The starting design is a 68-residue minibinder whose three helices rest against an Arm DNA-binding domain-containing protein from Tateyamaria sp. Every structure and every effect on binding described here is inferred by computation rather than measured.

The target sequence is: MALHKLTDAKARNFKGTGKIGDGGGLWLVSQESGAKQWFARISIQGKRREIGLGGYPVVTLEMARRFALEARRVAKEGGEALFCCCSVNGGF

The binder starts as: DDYEALSPRERRKFRSLKRQMIRSGRRGRAPRFSRENRRFYRSLLRRARESPRYRRIMRRMIAALLAA

In silico complex, binder last:
Amino acid sequence: MALHKLTDAKARNFKGTGKIGDGGGLWLVSQESGAKQWFARISIQGKRREIGLGGYPVVTLEMARRFALEARRVAKEGGEALFCCCSVNGGF
Amino acid sequence: DDYEALSPRERRKFRSLKRQMIRSGRRGRAPRFSRENRRFYRSLLRRARESPRYRRIMRRMIAALLAA
């Protein structure tokens, strides 16, 4: 159970190129330009997916955490439905 | 359908937000939200914490993102 490893201070002060994780598949990625972006890495049916959540600090740590939590729940609870029945979510 | 709980204006914002996140994800980038879309996104996340209806709406968006 390695969740909530980041703090607002750590996210603010993270610099350079690289990434740091909050746990639960949530990552803050810093680029050479100084831009920082949130990504959620989610495993679903044995496949790894990455979802861009938005740039730091416009997307806050709290927002990113809420998204990552719901994404993990979707991956666990609805993973088969995403790939088994094309008509369920086709009405966009 | 829980999606119908949103007003027409909210549904338009939801679709716009979803398209933006899908497009950005296909480019390997995080989306850049407008001020208005950020406010809507934040509100949706807050309401989803307390309302099963809004939580299902948010999960519908996430399912689309994971399937994209």
């Amino acid at each position: 159970m390695a969740l909530h490893k980041l703090t607002d201070a750590k996210a603010r002060n993270f610099k350079g190129t690289g990434k740091i994780g909050d746990g639960g598949g949530l990552w803050l990625v810093s680029q050479e330009s100084g831009a920082k972006q949130w990504f959620a890495r989610i495993s679903i049916q044995g496949k790894r997916r990455e979802i861009g959540l938005g740039g730091y600090p416009v997307v806050t740590l709290e927002m990113a955490r809420r998204f990552a939590l719901e994404a993990r729940r979707v991956a666990k609870e609805g993973g088969e439905a995403l790939f088994c029945c094309c008509s369920v979510n086709g009405g966009f | 359908d829980d999606y119908e709980a949103l007003s027409p204006r909210e549904r338009r914002k939801f679709r716009s937000l979803k398209r933006q996140m899908i497009r950005s994800g296909r480019r390997g980038r995080a989306p850049r939200f407008s001020r208005e879309n950020r406010r809507f996104y934040r509100s949706l996340l807050r309401r989803a914490r307390e309302s099963p209806r809004y939580r299902r709406i948010m999960r519908r968006m996430i399912a689309a993102l994971l399937a994209a």

The binder's first helix reaches target Leu53, Phe67 and Phe92, and the loop after it lies along a target strand at Gly52 to Gly54. The second helix covers target Val58, Met63, Arg66 and Phe67. The third sets Ile62, Leu65 and Leu66 against a largely hydrophobic surface, while its Arg59 forms salt bridges with target Glu70 and Glu77.

Each trial makes one or two swaps in the binder and is compared with the reference, meaning the best design so far.

What happens with L66W? Binder Leu66 nestles among target Ile42, Ile44, Arg49, Ile51 and Val74, and its backbone hydrogen-bonds to that arginine. The variant underperforms badly in silico and is set aside. It has no reliable docked position, probably because tryptophan, though hydrophobic, is too bulky for a space that fits leucine.

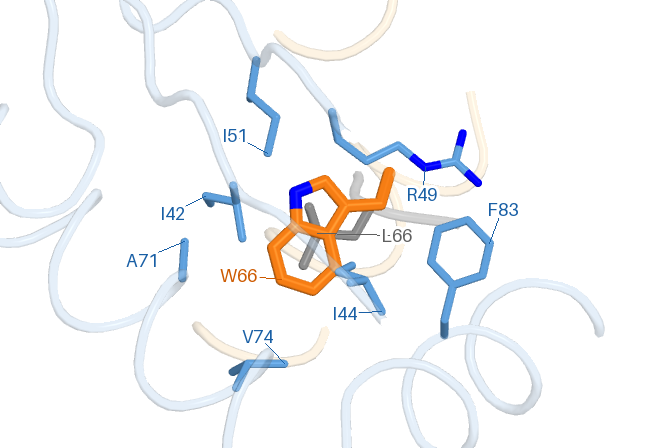
L66W is shown with the old side chain in gray, the new one in orange and target residues, including Ile42, Ile44, Ile51 and Val74, in blue. Only one of the repeated predictions is pictured each time, with dashes for its possible hydrogen bonds; the text goes by what most predictions agree on, which may be fewer bonds.

How about L66Q together with G28W? Binder Leu66 occupies that same hydrophobic patch, while Gly28, in the loop, only grazes target Phe39. This pair also falls far below the reference in silico and is dropped. The binder's placement becomes uncertain. Burying a polar amide among isoleucines is a plausible cost, though the large new loop residue could contribute too.

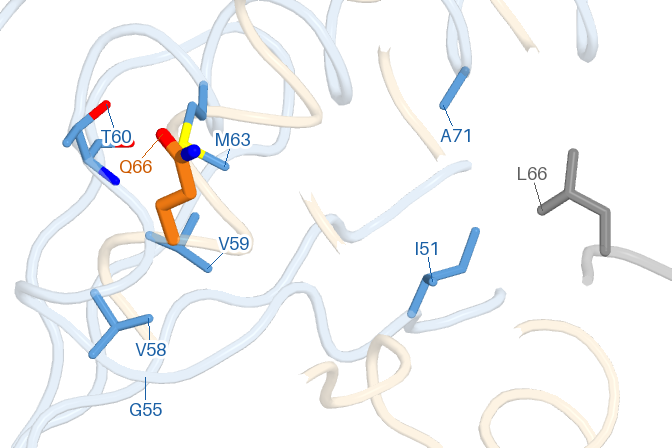
L66Q is shown with the variant laid onto the reference pose, with target residues including Ile51, Met63 and Ala71.

What do R49W and A67E do? Binder Arg49 lies against target Arg66 despite their like charges, and binder Ala67 brushes the target's own Arg49. The variant underperforms in silico, so neither swap stays. The tryptophan still leans on target Arg66, and the glutamate makes little contact with target Arg49. Relieving a repulsion and offering an opposite charge both sound helpful, and the contacts do not explain the loss.

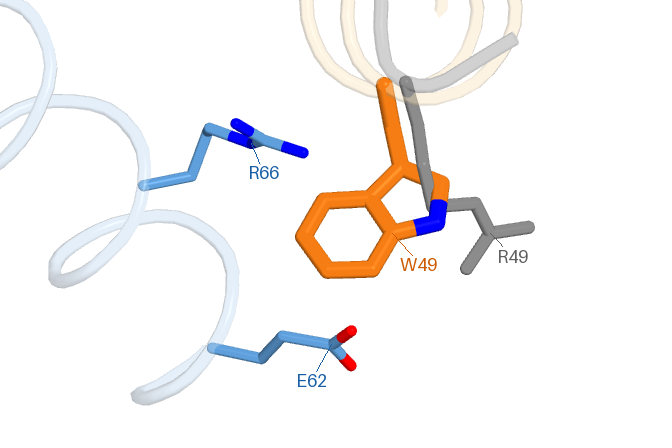
R49W appears beside target Glu62 and Arg66, with the old binder laid onto the new pose.

Does A30G change anything? In the binder's loop, Ala30 rests on target Gln37, Gly52 and Gly54. In silico the result is about level, and the reference stands. Glycine trades that packing for a backbone hydrogen bond to target Gln37. Elsewhere, binder Arg15 picks up target Phe92 and binder Ala68 loses its hydrogen bond to target Arg49, so gains and losses may cancel.

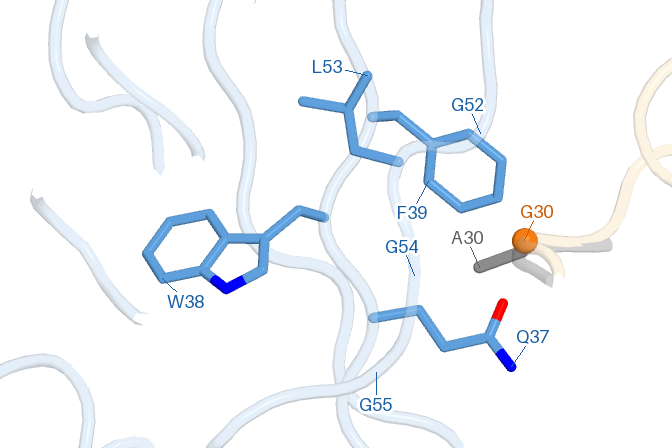
A30G is shown with target Gln37 to Phe39 and Gly52 to Gly55.

And if A30S is combined with L66W? Binder Ala30 sits on the target's strands, and binder Leu66 in the patch around target Ile51. The combination underperforms by a wide margin in silico and is discarded. No dependable pose emerges. Since L66W did much the same alone, it is probably enough to account for this, and little can be learned about the serine.

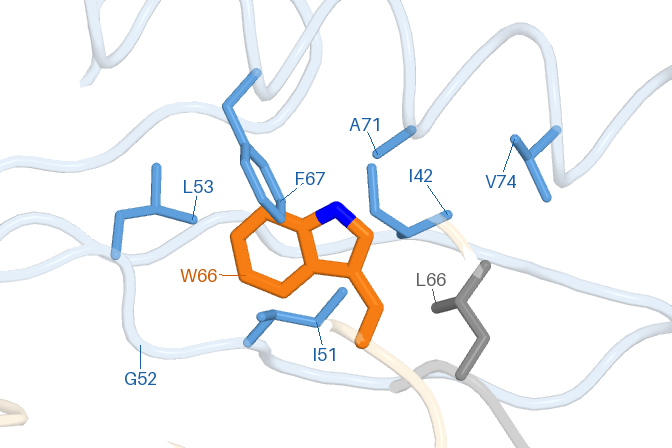
L66W is shown with the variant laid onto the reference pose, amid target residues including Ile42, Ile51, Phe67 and Val74.

Where do M61F and A68W lead? Binder Met61 skims target Phe67, and the binder's terminal Ala68 hydrogen-bonds through its backbone to target Arg49. The variant roughly matches the reference in silico and is not adopted. The phenylalanine meets target Phe92, while the tryptophan hardly engages target Arg49. New hydrogen bonds reach target Gln37, Gly52 and Val58, but binder Pro31 and Arg55 lose packing against target Gly52 and Glu70, respectively, which suggests an even trade.

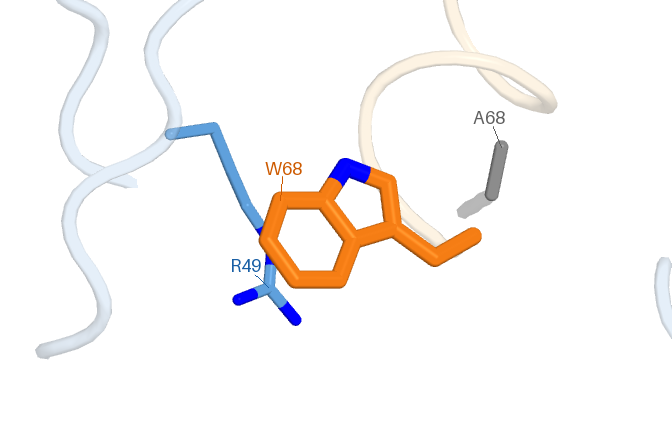
A68W is shown next to target Arg49.

What comes of P31V? Binder Pro31 lies along target Gly52, Leu53 and Gly54. The computed outcome is essentially unchanged, and proline stays. Valine gives up those contacts and only grazes target Gln37, so this version of the binder seems able to tolerate a looser loop.

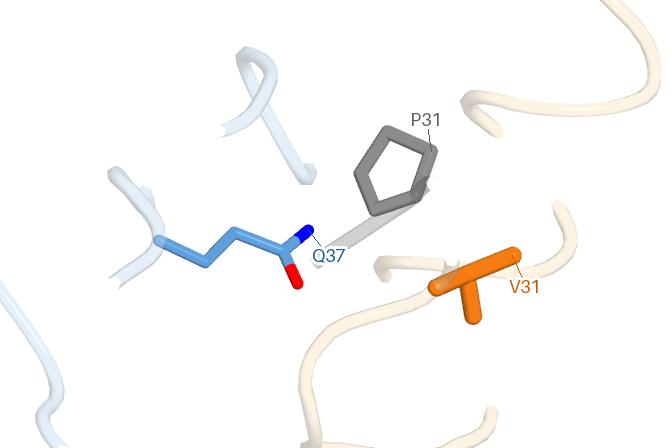
P31V appears near target Gln37, with the old binder laid onto the new pose.

How does the design respond to F33N with I62V? Binder Phe33 touches target Val59, and binder Ile62 presses on Phe67, Glu70, Ala71 and Val74 of the target's helix. It underperforms severely in silico, and the pair is dropped. The variant cannot be placed with confidence. Both swaps remove hydrophobic surface from the interface, so either or both could be responsible.

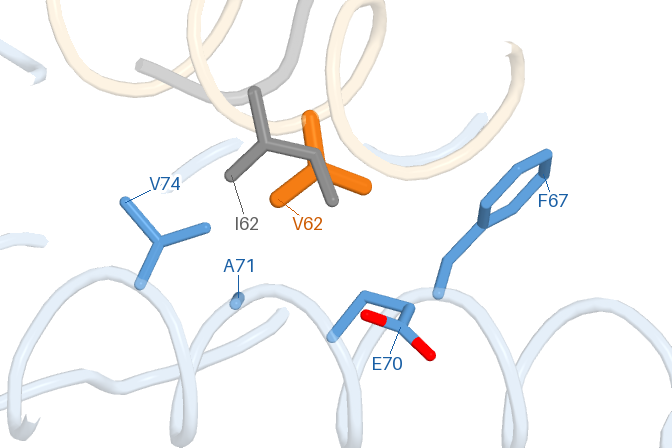
I62V is shown with target Phe67, Glu70, Ala71 and Val74.

What if A30G and P31V are made together? The binder's alanine and proline jointly cover target Gln37 and Gly52 to Gly54. The pair comes out about even in silico, leaving the reference in place. Both new residues merely brush target Gln37, but binder Arg42 gains a hydrogen bond to the backbone of target Val58, which may offset the lost packing.

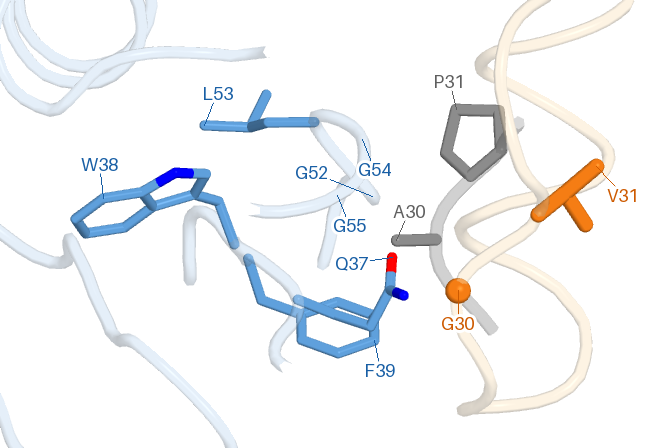
A30G and P31V are shown with target Gln37 to Phe39 and Gly52 to Gly55.

What is the effect of A63Q with A68G? Binder Ala63 lightly touches target Val74, and binder Ala68 makes its backbone hydrogen bond to target Arg49. This variant underperforms in silico and is left behind. The glutamine adds no real contact, and the glycine has no lasting hold on the target. A floppier chain end may be the cost, although the trial does not separate the swaps.

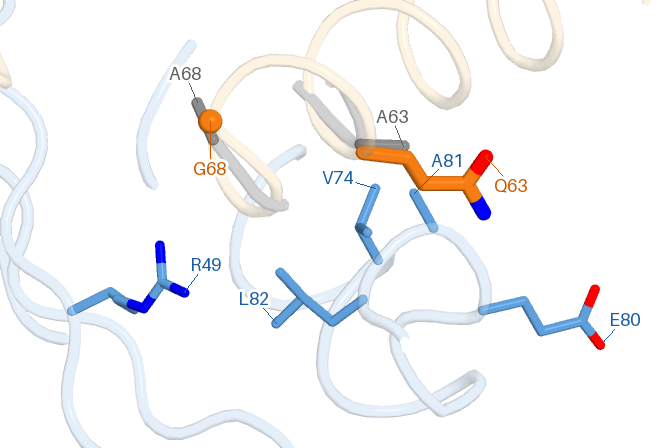
A63Q and A68G are shown with target Arg49, Val74 and Glu80 to Leu82.

Does G25A make a difference? Gly25, in the binder's first helix, has no consistent contact with the target. The swap outperforms in silico, and this design becomes the reference. Alanine makes no consistent contact either, but binder Ala30 now also rests on target Phe39. Alanine favors helices more than glycine does, so it may steady the helix and help position the loop that follows.

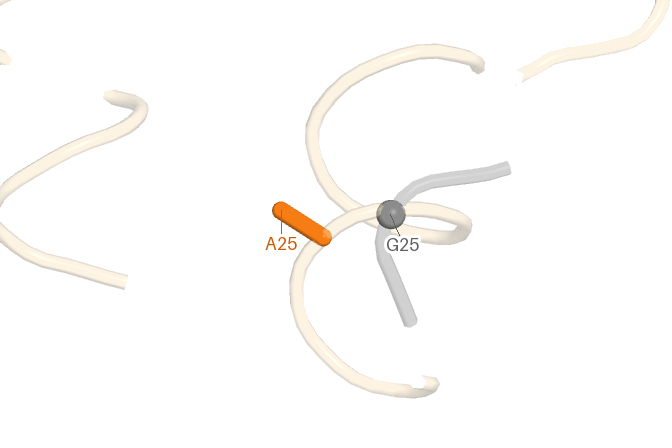
G25A is shown with no target residue close enough to draw.

What does the charge reversal R38E bring? Arg38, in the binder's second helix, leans on target Val58. The two designs are about level in silico, so arginine is retained. Glutamate touches the same valine, suggesting that this contact depends more on the side chain's carbon stem than on its charge.

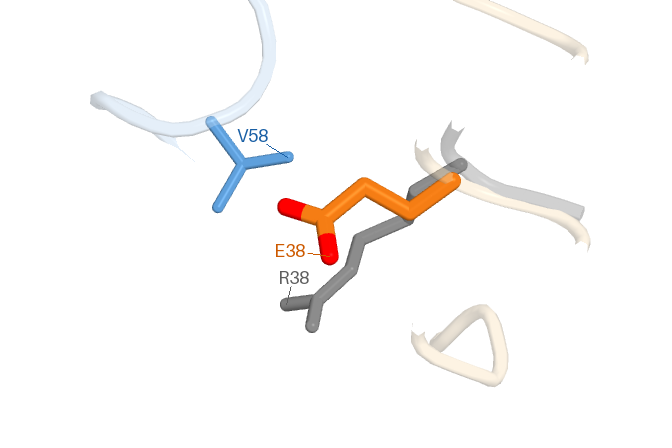
R38E is shown beside target Val58.

How do Y41F and R46Q fare? In the reference, binder Tyr41 sits against target Phe67, and binder Arg46 has no stable partner on the target. Together the swaps outperform in silico, and both are carried forward. Phenylalanine keeps the aromatic contact, glutamine stays off the interface, and binder Leu45 now reaches target Phe67 too. Losing the hydroxyl may suit this hydrophobic surface, or shedding a charge may ease repulsion in an arginine-rich helix. Neither swap can be credited alone.

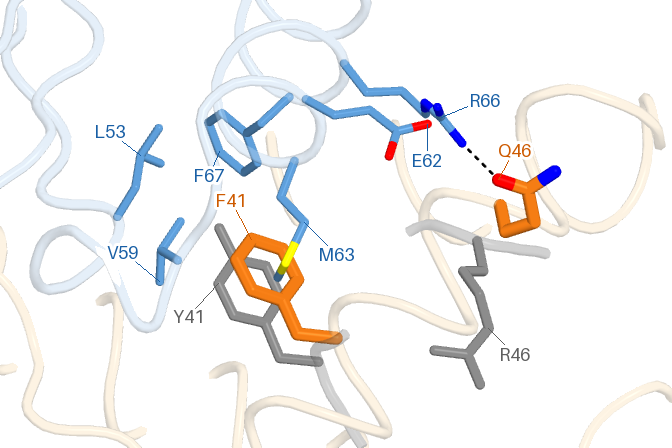
Y41F and R46Q are shown with target residues including Met63, Arg66 and Phe67.

What about R15K with M58L? Binder Arg15 lies against target Phe92, while binder Met58, which touched the target's helix at the start, has no steady contact in this reference. The variant outperforms in silico and takes over as the reference. Lysine keeps the contact with target Phe92, and leucine settles against target Glu70. The less flexible leucine may seat the third helix better, though the lysine could share in the gain.

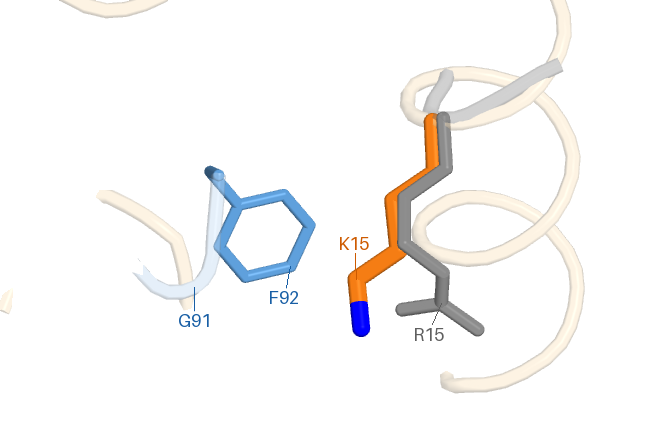
R15K is shown with target Gly91 and Phe92.

Does E4D matter? Glu4, in the binder's opening loop, makes no regular contact with the target. The swap is about neutral in silico and is not kept. Aspartate likewise stays clear, and shortening a side chain outside the interface while keeping its charge presumably changes little.

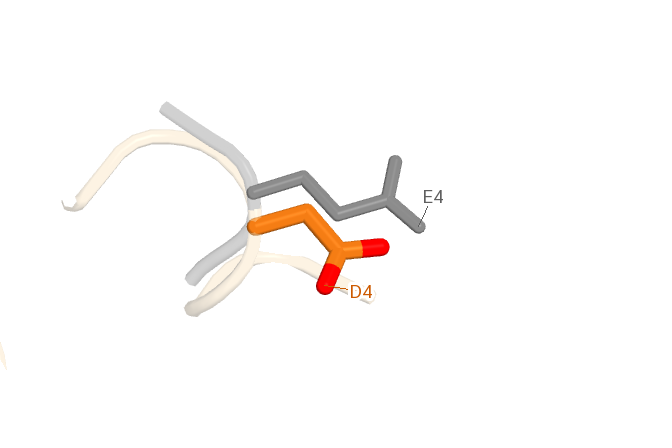
E4D is shown without target residues, as none is near enough to draw.

How do A30G and P31V behave in the current reference? Binder Ala30 now touches target Gln37, Phe39, Gly52 and Gly54, and binder Pro31 lines target Gly52 to Gly54. Here the pair underperforms heavily in silico and is rejected. The new residues make only glancing contacts, and binder Arg55 loses target Glu70, although binder Phe41 gains target Met63. The same pair was neutral in the starting design, so the intervening swaps may have made a closely seated loop more valuable.

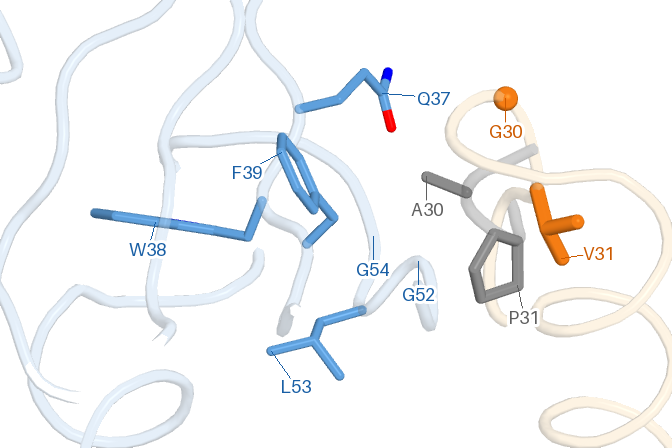
A30G and P31V are shown with target Gln37 to Phe39 and Gly52 to Gly54.

What follows from K18A with R38E? Binder Lys18 lies against target Phe92 and hydrogen-bonds to its backbone, while binder Arg38 touches target Val58. In silico the variant underperforms sharply, so the reference holds. No trustworthy pose is found. R38E alone was neutral in an earlier reference, which points toward the lost lysine, but K18A is not tested alone and the two may interact.

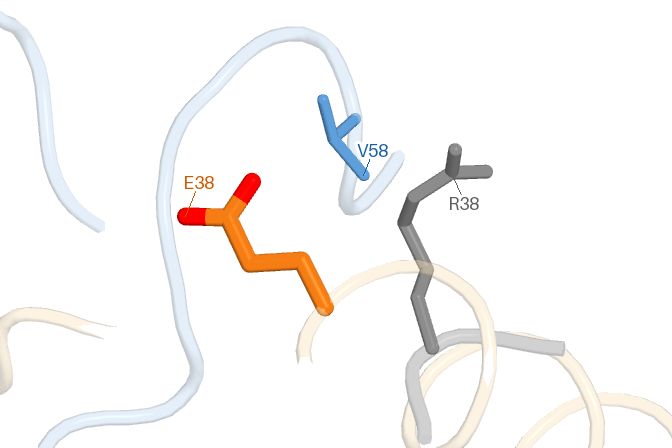
R38E is shown with target Val58.

What happens with Y3M? Tyr3, in the binder's opening loop, also rests on target Phe92. The variant is on a par with the reference in silico, and tyrosine remains. Methionine has no lasting contact with the target, which suggests that this particular touch is dispensable.

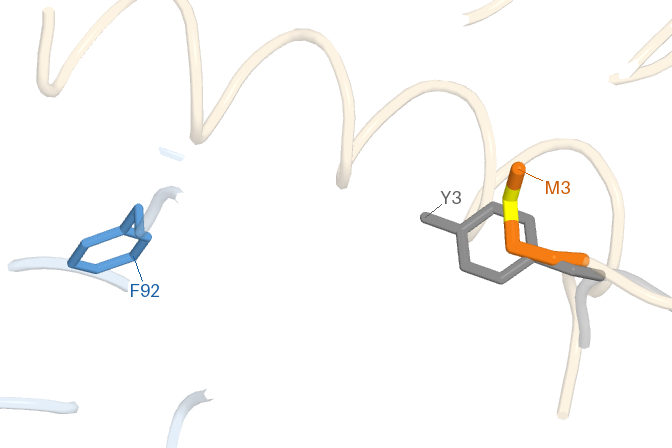
Y3M is shown with target Phe92.

The best design overall carries R15K, G25A, Y41F, R46Q and M58L. It far outperforms the starting design in silico, and its interface is predicted with confidence.

Its sequence is: DDYEALSPRERRKFKSLKRQMIRSARRGRAPRFSRENRRFFRSLLQRARESPRYRRILRRMIAALLAA

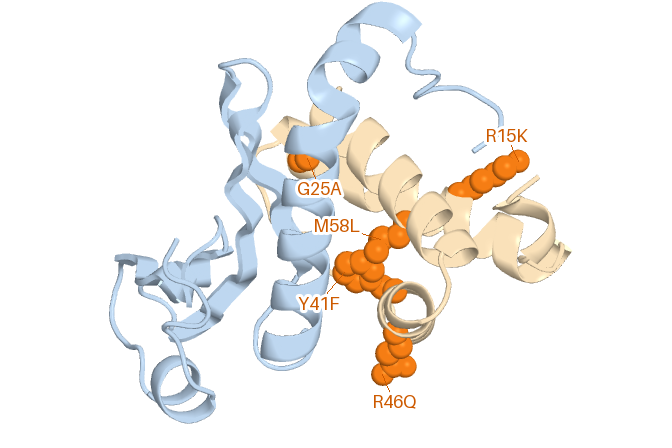
The whole final complex is shown with the target in pale blue, the binder in pale orange and the side chains that differ from the start as orange spheres.

For this target, the predictions favor a closely fitted hydrophobic face. Binder Leu66 sits among the target's isoleucines, while binder Met21, Phe41, Leu45, Ile62 and Leu65 surround target Phe67. Alongside, binder Leu58 meets target Glu70, and the positive charge of binder Arg59 pairs with target Glu70 and Glu77. The first helix cradles target Phe92, where binder Lys18 supplies both a long stem and a hydrogen bond. The predictions also favor a helix-forming alanine at binder position 25, followed by a loop with compact Ala30 and Pro31 on the target's strands and aromatic Phe33 on target Val59.

Binder positions 3, 4 and 38 each tolerate the single swap tried there. The changes to avoid, by these predictions, are extra bulk at binder position 66 and the paired swaps that put a polar residue there, trim positions 33 and 62, strip away Lys18 or loosen the loop of the improved design. R49W with A67E and A63Q with A68G are also disfavored, though less strongly.